Biochemist: The target is a coiled coil domain-containing protein from Methanomicrobiales: MTARTAYEEKIQAQFEEFTAEIEKLKDKARTAKEQAQVDYADQIRDLEALRDDLEKQFETFRASGDEAWDEVRQGLDKAAGELGRALDRALVKLKGL

The starting binder is a nanobody: QVKLQESGGGLVQPGGSLRLSCASSVPISSLINMGWYRQAPGKQRELVAGITRRGTIYYADSVKGRFTISRDDAKNTVFLQMNSLTTEDTAVYYCNAERFRGGAYYDYWGQGTQVTVSS

Computed backbone of the complex, before any changes:
């Protein structure tokens, strides 16, 4: 397994986890009181936009050449970090804090 | 299946300190979130503190500045350091973990450990 291939598998798994986390937040928001549903709608929309941006950057990575992939990887890591932090903030808010 | 084992509860005087531990049967790096809840007699269970896999820490307002959550991945354990305890902190404390596996979320709970703050 090459370093590039190992990284690709890691990011694919992470993207799937992020997607599942967003869907769980949407499900919890649906079962909350109507007032809470409104409070979380903007936040969920922002998370989905960050996930879509991460997806686009991942496609750029998959299309990159062997010599360029490391630079694309660094941008992808930053985007994944941003989404992860946004997910954590949403989780904290959903727990009533 | 994830098993959680709390320890460190007991009887302490007001102003005292206790340290709770929650040992996990699986690597805690594989758990999305771990945290502590508490329930006093006649009251609803309430969140106390938590820490996400990514390292984000959060506290209920009633314990901020007095309680500190931490984790030790090598020991598969999450800790809750409780300082400046008052009788209002008397409760059963439960460890909670959330796991994402196979496309689904799972919640796991420990059996609880009693904390009693009494003069």
């Amino acid at each position: 397994m090459t370093a590039r291939t190992a990284y690709e598998e890691k990011i694919q798994a992470q993207f799937e986890e992020f997607t599942a986390e967003i869907e769980k937040l949407k499900d919890k928001a649906r079962t909350a009181k109507e007032q809470a549903q409104v409070d979380y709608a903007d936040q969920i929309r922002d998370l989905e936009a960050l996930r879509d941006d991460l997806e686009k950057q991942f496609e750029t990575f998959r299309a990159s050449g062997d010599e360029a992939w490391d630079e694309v990887r660094q941008g992808l890591d930053k985007a994944a970090g941003e989404l992860g932090r946004a997910l954590d903030r949403a989780l904290v808010k959903l727990k009533g804090l | 299946q994830v098993k959680l084992q709390e320890s460190g509860g007991g009887l302490v005087q007001p102003g005292g300190s206790l340290r709770l531990s929650c040992a996990s049967s699986v690597p805690i790096s594989s758990l999305i979130n771990m945290g502590w809840y508490r329930q006093a007699p006649g009251k609803q269970r309430e969140l106390v503190a938590g820490i996400t896999r990514r390292g984000t820490i959060y506290y209920a307002d009633s314990v901020k500045g007095r309680f500190t959550i931490s984790r030790d991945d090598a020991k598969n354990t999450v800790f809750l350091q409780m300082n400046s305890l008052t009788t209002e902190d008397t409760a059963v404390y439960y460890c909670n973990a959330e796991r994402f596996r196979g496309g689904a979320y799972y919640d796991y709970w420990g059996q609880g450990t009693q904390v009693t703050v009494s003069s």

Where do they meet?

Structural biologist: On a helical surface that includes target E17, A20, E21 and K24, along with G84, D88, L91, V92 and K95. Numbering is sequential along each chain, not an antibody scheme. All structures and binding outcomes here are computed predictions, not measurements.

Biochemist: Would T52Y with E98S be a step backward for this binder?

Structural biologist: Yes, predicted binding worsens sharply. Binder T52 in CDR2 hydrogen-bonds to target D88, and E98 in CDR3 forms a salt bridge with target K95. Tyrosine may be too bulky and serine lacks the charge, but the variant has no reliable pose to inspect.

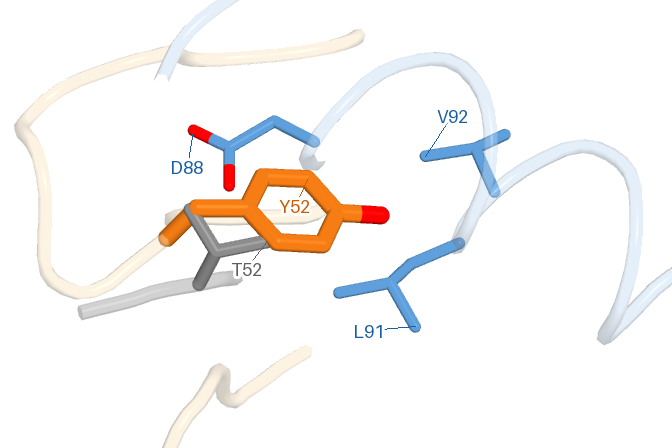
T52Y near target D88, L91 and V92, with the old side chain gray, the new one orange and target residues blue. Here and below, any dashes link polar atoms that lie close in one sampled model; a bond that most other predictions lack is treated as absent in the text.

Biochemist: Should I prioritize N33G with Y59R?

Structural biologist: No, predicted binding falls steeply. Binder N33 in CDR1 rests against target L91, a contact glycine loses. CDR2 position 59 only grazes target L97 with either side chain. Glycine might also loosen the loop, though either mutation could be responsible.

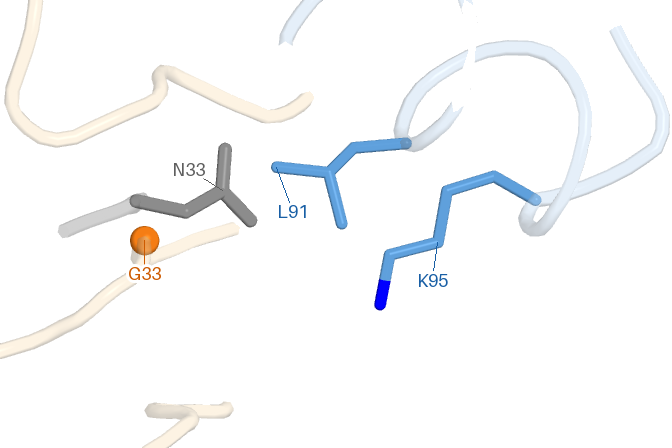
N33G near target L91 and K95.

Biochemist: Is binding preserved with I32Y and R54Y?

Structural biologist: No, it's predicted to be greatly reduced. Binder R54 in CDR2 forms salt bridges with target E21 and D88 and hydrogen-bonds to the G84 backbone, while I32 in CDR1 just brushes target E17 and E21. The variant's placement is uncertain, but tyrosine cannot supply arginine's charge.

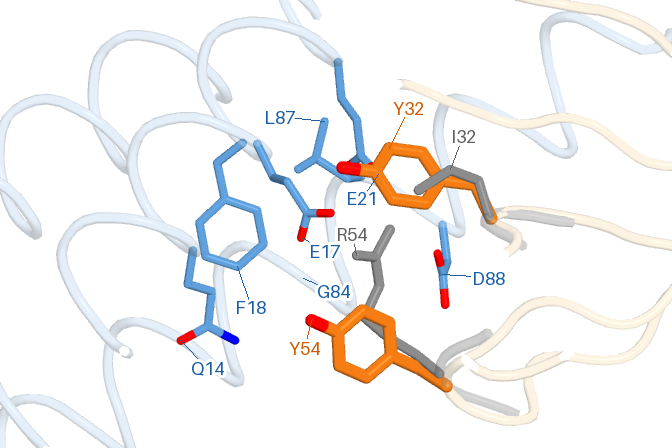
R54Y and I32Y overlaid on the earlier pose, near target E17, E21, G84 and D88.

Biochemist: Would I32Y with R54F raise or lower binding?

Structural biologist: Lower it substantially, the prediction says. No convincing pose emerges. Phenylalanine also leaves target E21 and D88 without their positive partner, although the shared I32Y could contribute to both results.

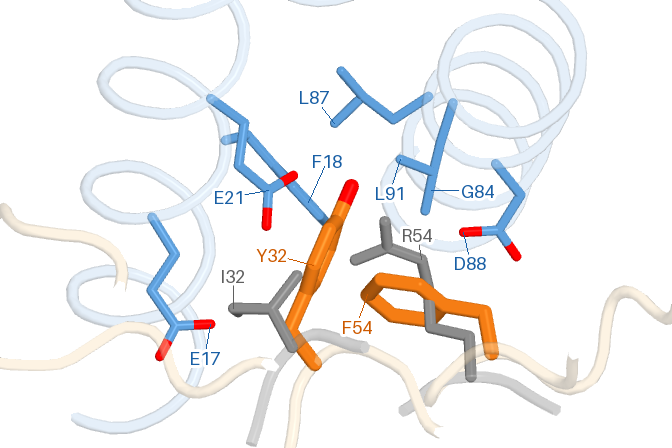
R54F and I32Y near target E17, E21 and D88.

Biochemist: Would E98K with D107S be a setback?

Structural biologist: Yes, a large predicted one. Binder D107 in CDR3 has no stable contact to lose, whereas E98K reverses the charge facing target K95. Repulsion is plausible, but the new arrangement is unresolved.

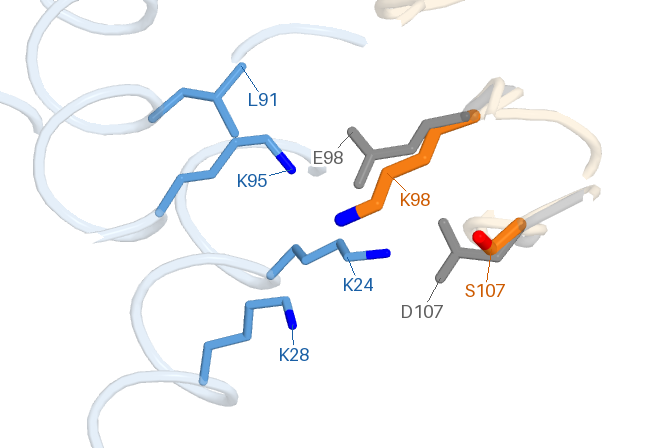
E98K and D107S overlaid on the earlier pose, near target K24, K28 and K95.

Biochemist: Does Y59R with D107Y deserve priority?

Structural biologist: No, modelled binding falls. Binder Y107 gains packing and a hydrogen bond with target D77, and position 59 loses its faint touch on target L97. The nanobody sits differently, though, so the new contact isn't simply added to the old interface.

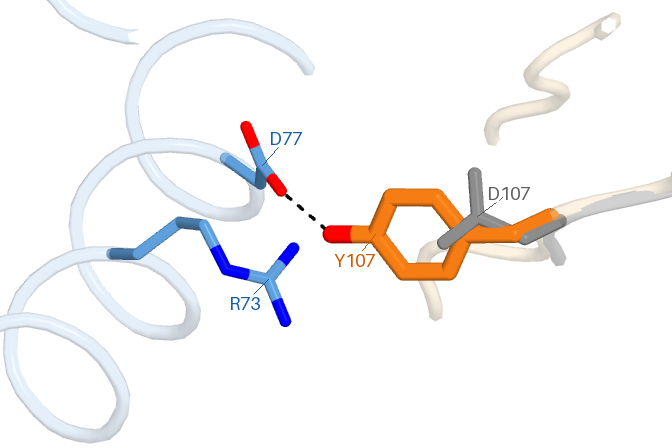
D107Y near target R73 and D77, with the old binder overlaid on the variant's pose.

Biochemist: Does binding survive I32L with F100W?

Structural biologist: Yes, it's essentially preserved in the prediction. Binder L32 settles against target E21, and W100 in CDR3 reaches target E17 while keeping phenylalanine's contact with A20. Both remain hydrophobic, but the extra packing brings no clear gain. The starting design stays the current lead.

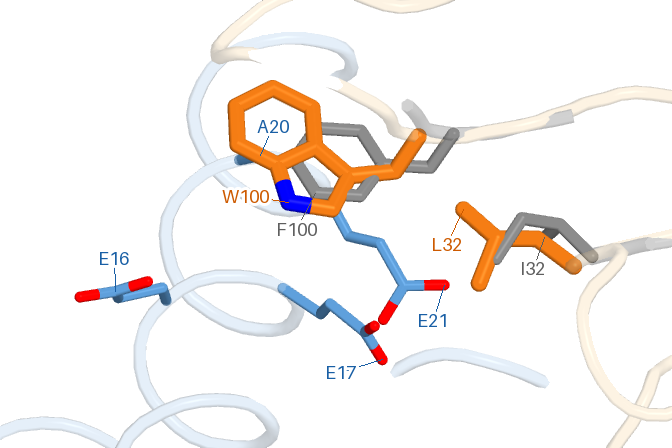
F100W and I32L near target E17, A20 and E21.

Biochemist: Relative to the current lead, which way would I32Y with E98D move binding?

Structural biologist: Down, by prediction. Binder Y32 lies against target E17, and the shorter D98 pairs with target K24 instead of K95. Binder Y58 and framework L47 both lose target L97. These contacts don't single out a cause.

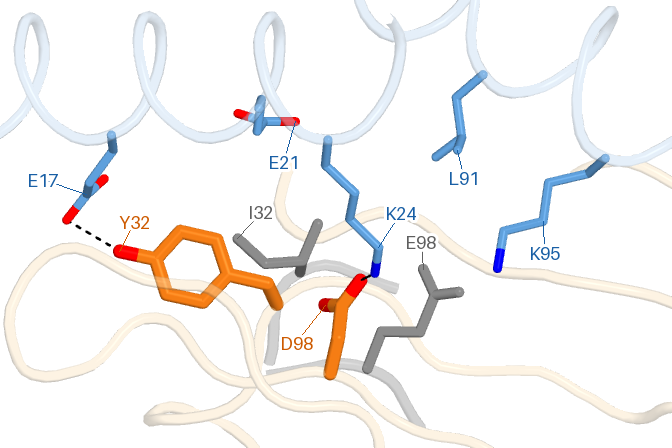
E98D and I32Y near target E17, K24 and K95.

Biochemist: Would R54F with Y105F be a step backward?

Structural biologist: Yes, computed binding is far worse. Binder F54 lies against target F18, G84, R85 and D88, with a backbone hydrogen bond to D88, but arginine's salt bridges are gone. CDR3 position 105 keeps target K24 and trades E21 for K28 and L91. As the pose shifts, binder R53 switches from target E17 to D88, and binder T56 loses its hydrogen bond to D88. Aromatic packing seems a poor substitute for charge at 54.

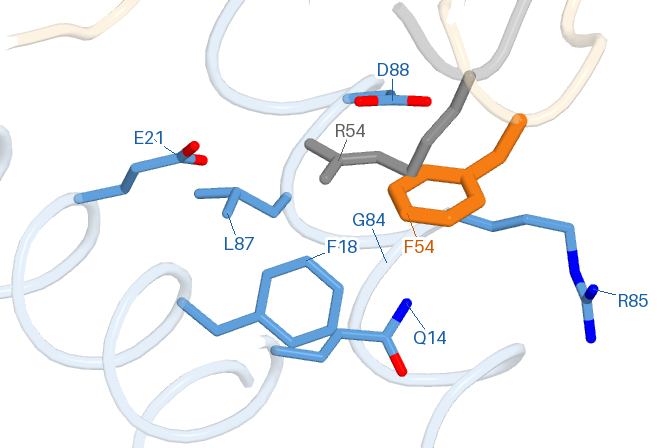
R54F near target F18, E21, G84, R85 and D88.

Biochemist: Should I put T52I with Y59R high on my list?

Structural biologist: No, expected binding drops heavily. Isoleucine removes the binder's T52 hydroxyl and adds nonpolar bulk beside target D88. That could explain it, but there's no dependable pose, and Y59R appears in other weakened variants too.

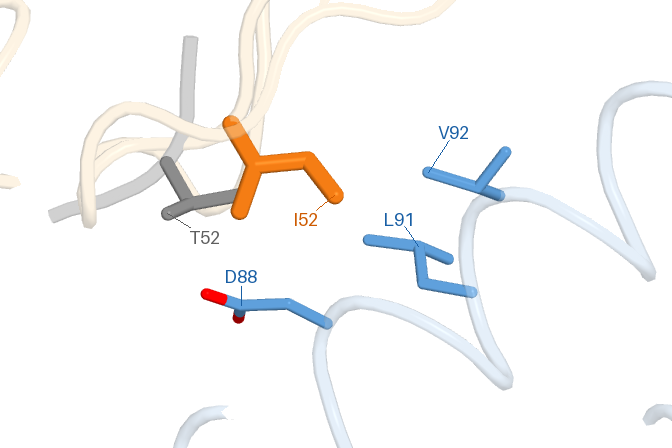
T52I near target D88, L91 and V92.

Biochemist: Is binding retained with Y58N and F100L?

Structural biologist: No, it's predicted to be much weaker. Binder Y58 in CDR2 covers target V92, K95 and L97, while binder F100 meets target A20. Small, polar asparagine probably can't replace that ring, though the variant can't be placed reliably.

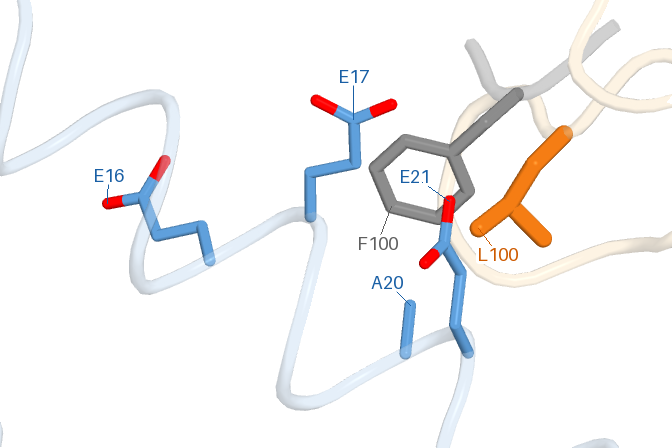
F100L near target E16, E17, A20 and E21.

Biochemist: Would F100N with D107I strengthen or weaken binding?

Structural biologist: The model has it weakening greatly. The binder loses a hydrophobic ring against target A20 and a negative charge at 107. With no settled pose, I can't separate those effects.

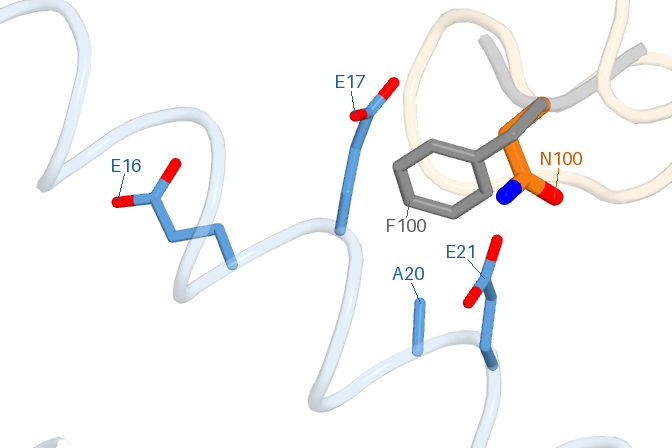
F100N overlaid on the earlier pose, near target E17 and A20.

Biochemist: Would N33Y with Y59L set the binder back?

Structural biologist: Yes, predicted binding deteriorates badly. Tyrosine may crowd the spot where binder N33 meets target L91, while binder Y59 has only a marginal contact to lose. The new contacts are too uncertain to confirm that.

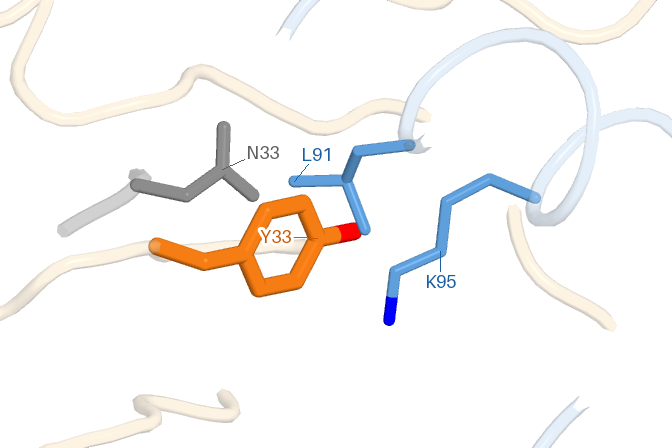
N33Y near target L91 and K95.

Biochemist: Should I prioritize T52S with Y105L?

Structural biologist: Yes, predicted binding rises, and this becomes the current lead. Binder S52 keeps the hydrogen bond to target D88 without threonine's methyl group. L105 retains target E21 and K24 and adds A20, plausibly suiting that alanine and its neighbors' aliphatic stems. Binder I32, Y58 and E98 gain packing against target E21, L91 and K24, respectively, while packing against target L97 is lost. Neither mutation can take sole credit.

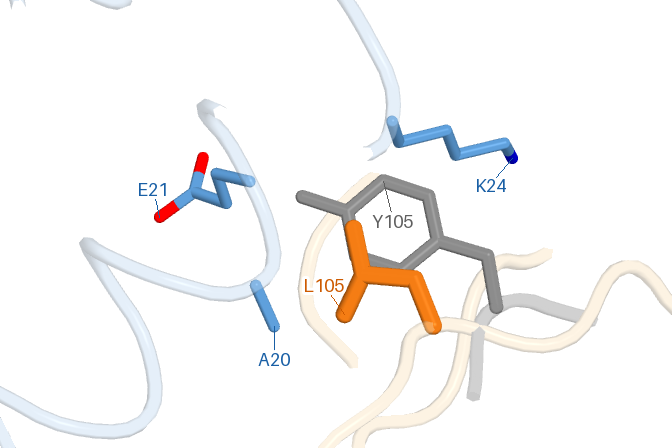
Y105L near target A20, E21 and K24.

Biochemist: Is binding preserved when T56D and D107L are added to that lead?

Structural biologist: No, it's severely reduced in the model. In this lead, binder D107 forms a salt bridge with target K24, which leucine can't make. T56D puts a negative charge where threonine hydrogen-bonds to target D88. Both look unfavorable, though no trustworthy pose shows which matters more.

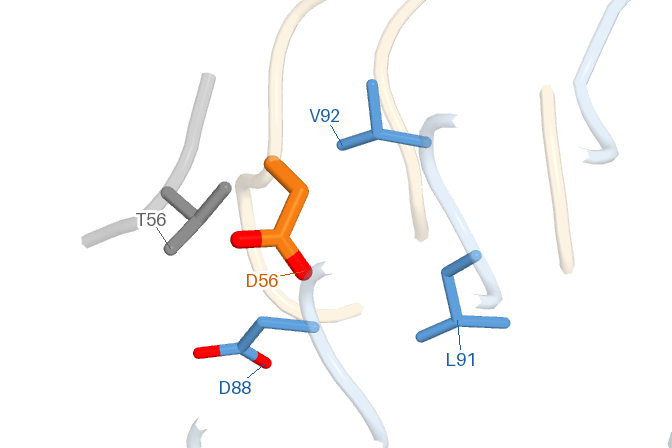
T56D near target D88, L91 and V92.

Biochemist: Would I32H with Y58Q raise or lower binding against the current lead?

Structural biologist: It's expected to lower it a great deal. Binder I32 rests on target E17 and E21, and Y58 on target L91 and V92. More polar replacements may suit that packing poorly, but the variant's geometry is uncertain.

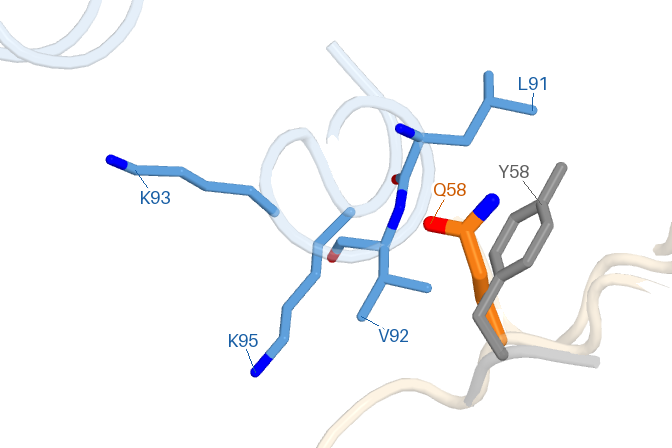
Y58Q overlaid on the earlier pose, near target L91, V92 and K95.

Biochemist: Would Y58F with F100L be a step backward?

Structural biologist: No, a predicted step forward, and both are kept. Binder F58 retains target V92 but not L91, and L100 retains target E17 but not E16 or A20. Elsewhere, binder N33 gains a hydrogen bond to target E21, and R54 gains packing against target L87, so the benefit may be indirect. F100L fares badly alongside Y58N, suggesting the ring at 58 matters, although the backgrounds differ.

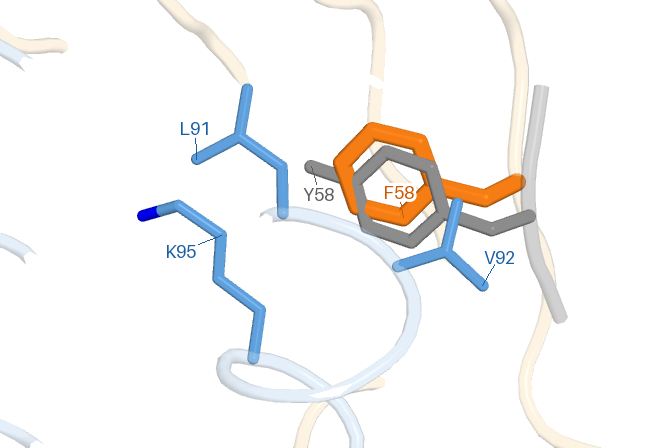
Y58F near target L91, V92 and K95.

Biochemist: Which design is best overall?

Structural biologist: The one carrying T52S, Y58F, F100L and Y105L. It's predicted to bind better than the start, with moderate confidence in its interface: QVKLQESGGGLVQPGGSLRLSCASSVPISSLINMGWYRQAPGKQRELVAGISRRGTIFYADSVKGRFTISRDDAKNTVFLQMNSLTTEDTAVYYCNAERLRGGALYDYWGQGTQVTVSS

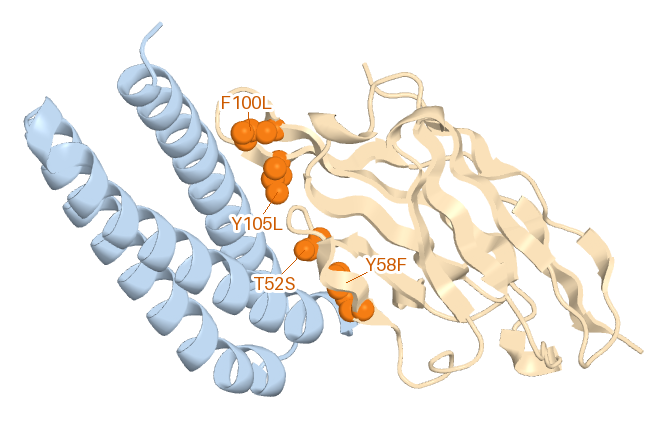
The final complex, with the target pale blue, the binder pale orange and the mutated side chains as orange spheres.

Biochemist: What does this target want from a binder?

Structural biologist: The predictions favor a CDR2 matched to the target's acids: R54 bridging target E21 and D88, R53 pairing with target E17, and small hydroxyl side chains at 52 and 56 bonding to target D88. Binder N33 adds a hydrogen bond to target E21, while acidic E98 and D107 pair with target K24.

Around those, they favor hydrophobic packing from the binder: an aliphatic residue at 32, a ring at 58 against target V92, leucines at 100 and 105, and framework L47 against target K95. They disfavor aromatics at 54, bulk at 52, glycine or tyrosine at 33, an acid at 56, polar amides at 58, and removing the CDR3 acids. Because every variant pairs mutations, these individual preferences remain inferences.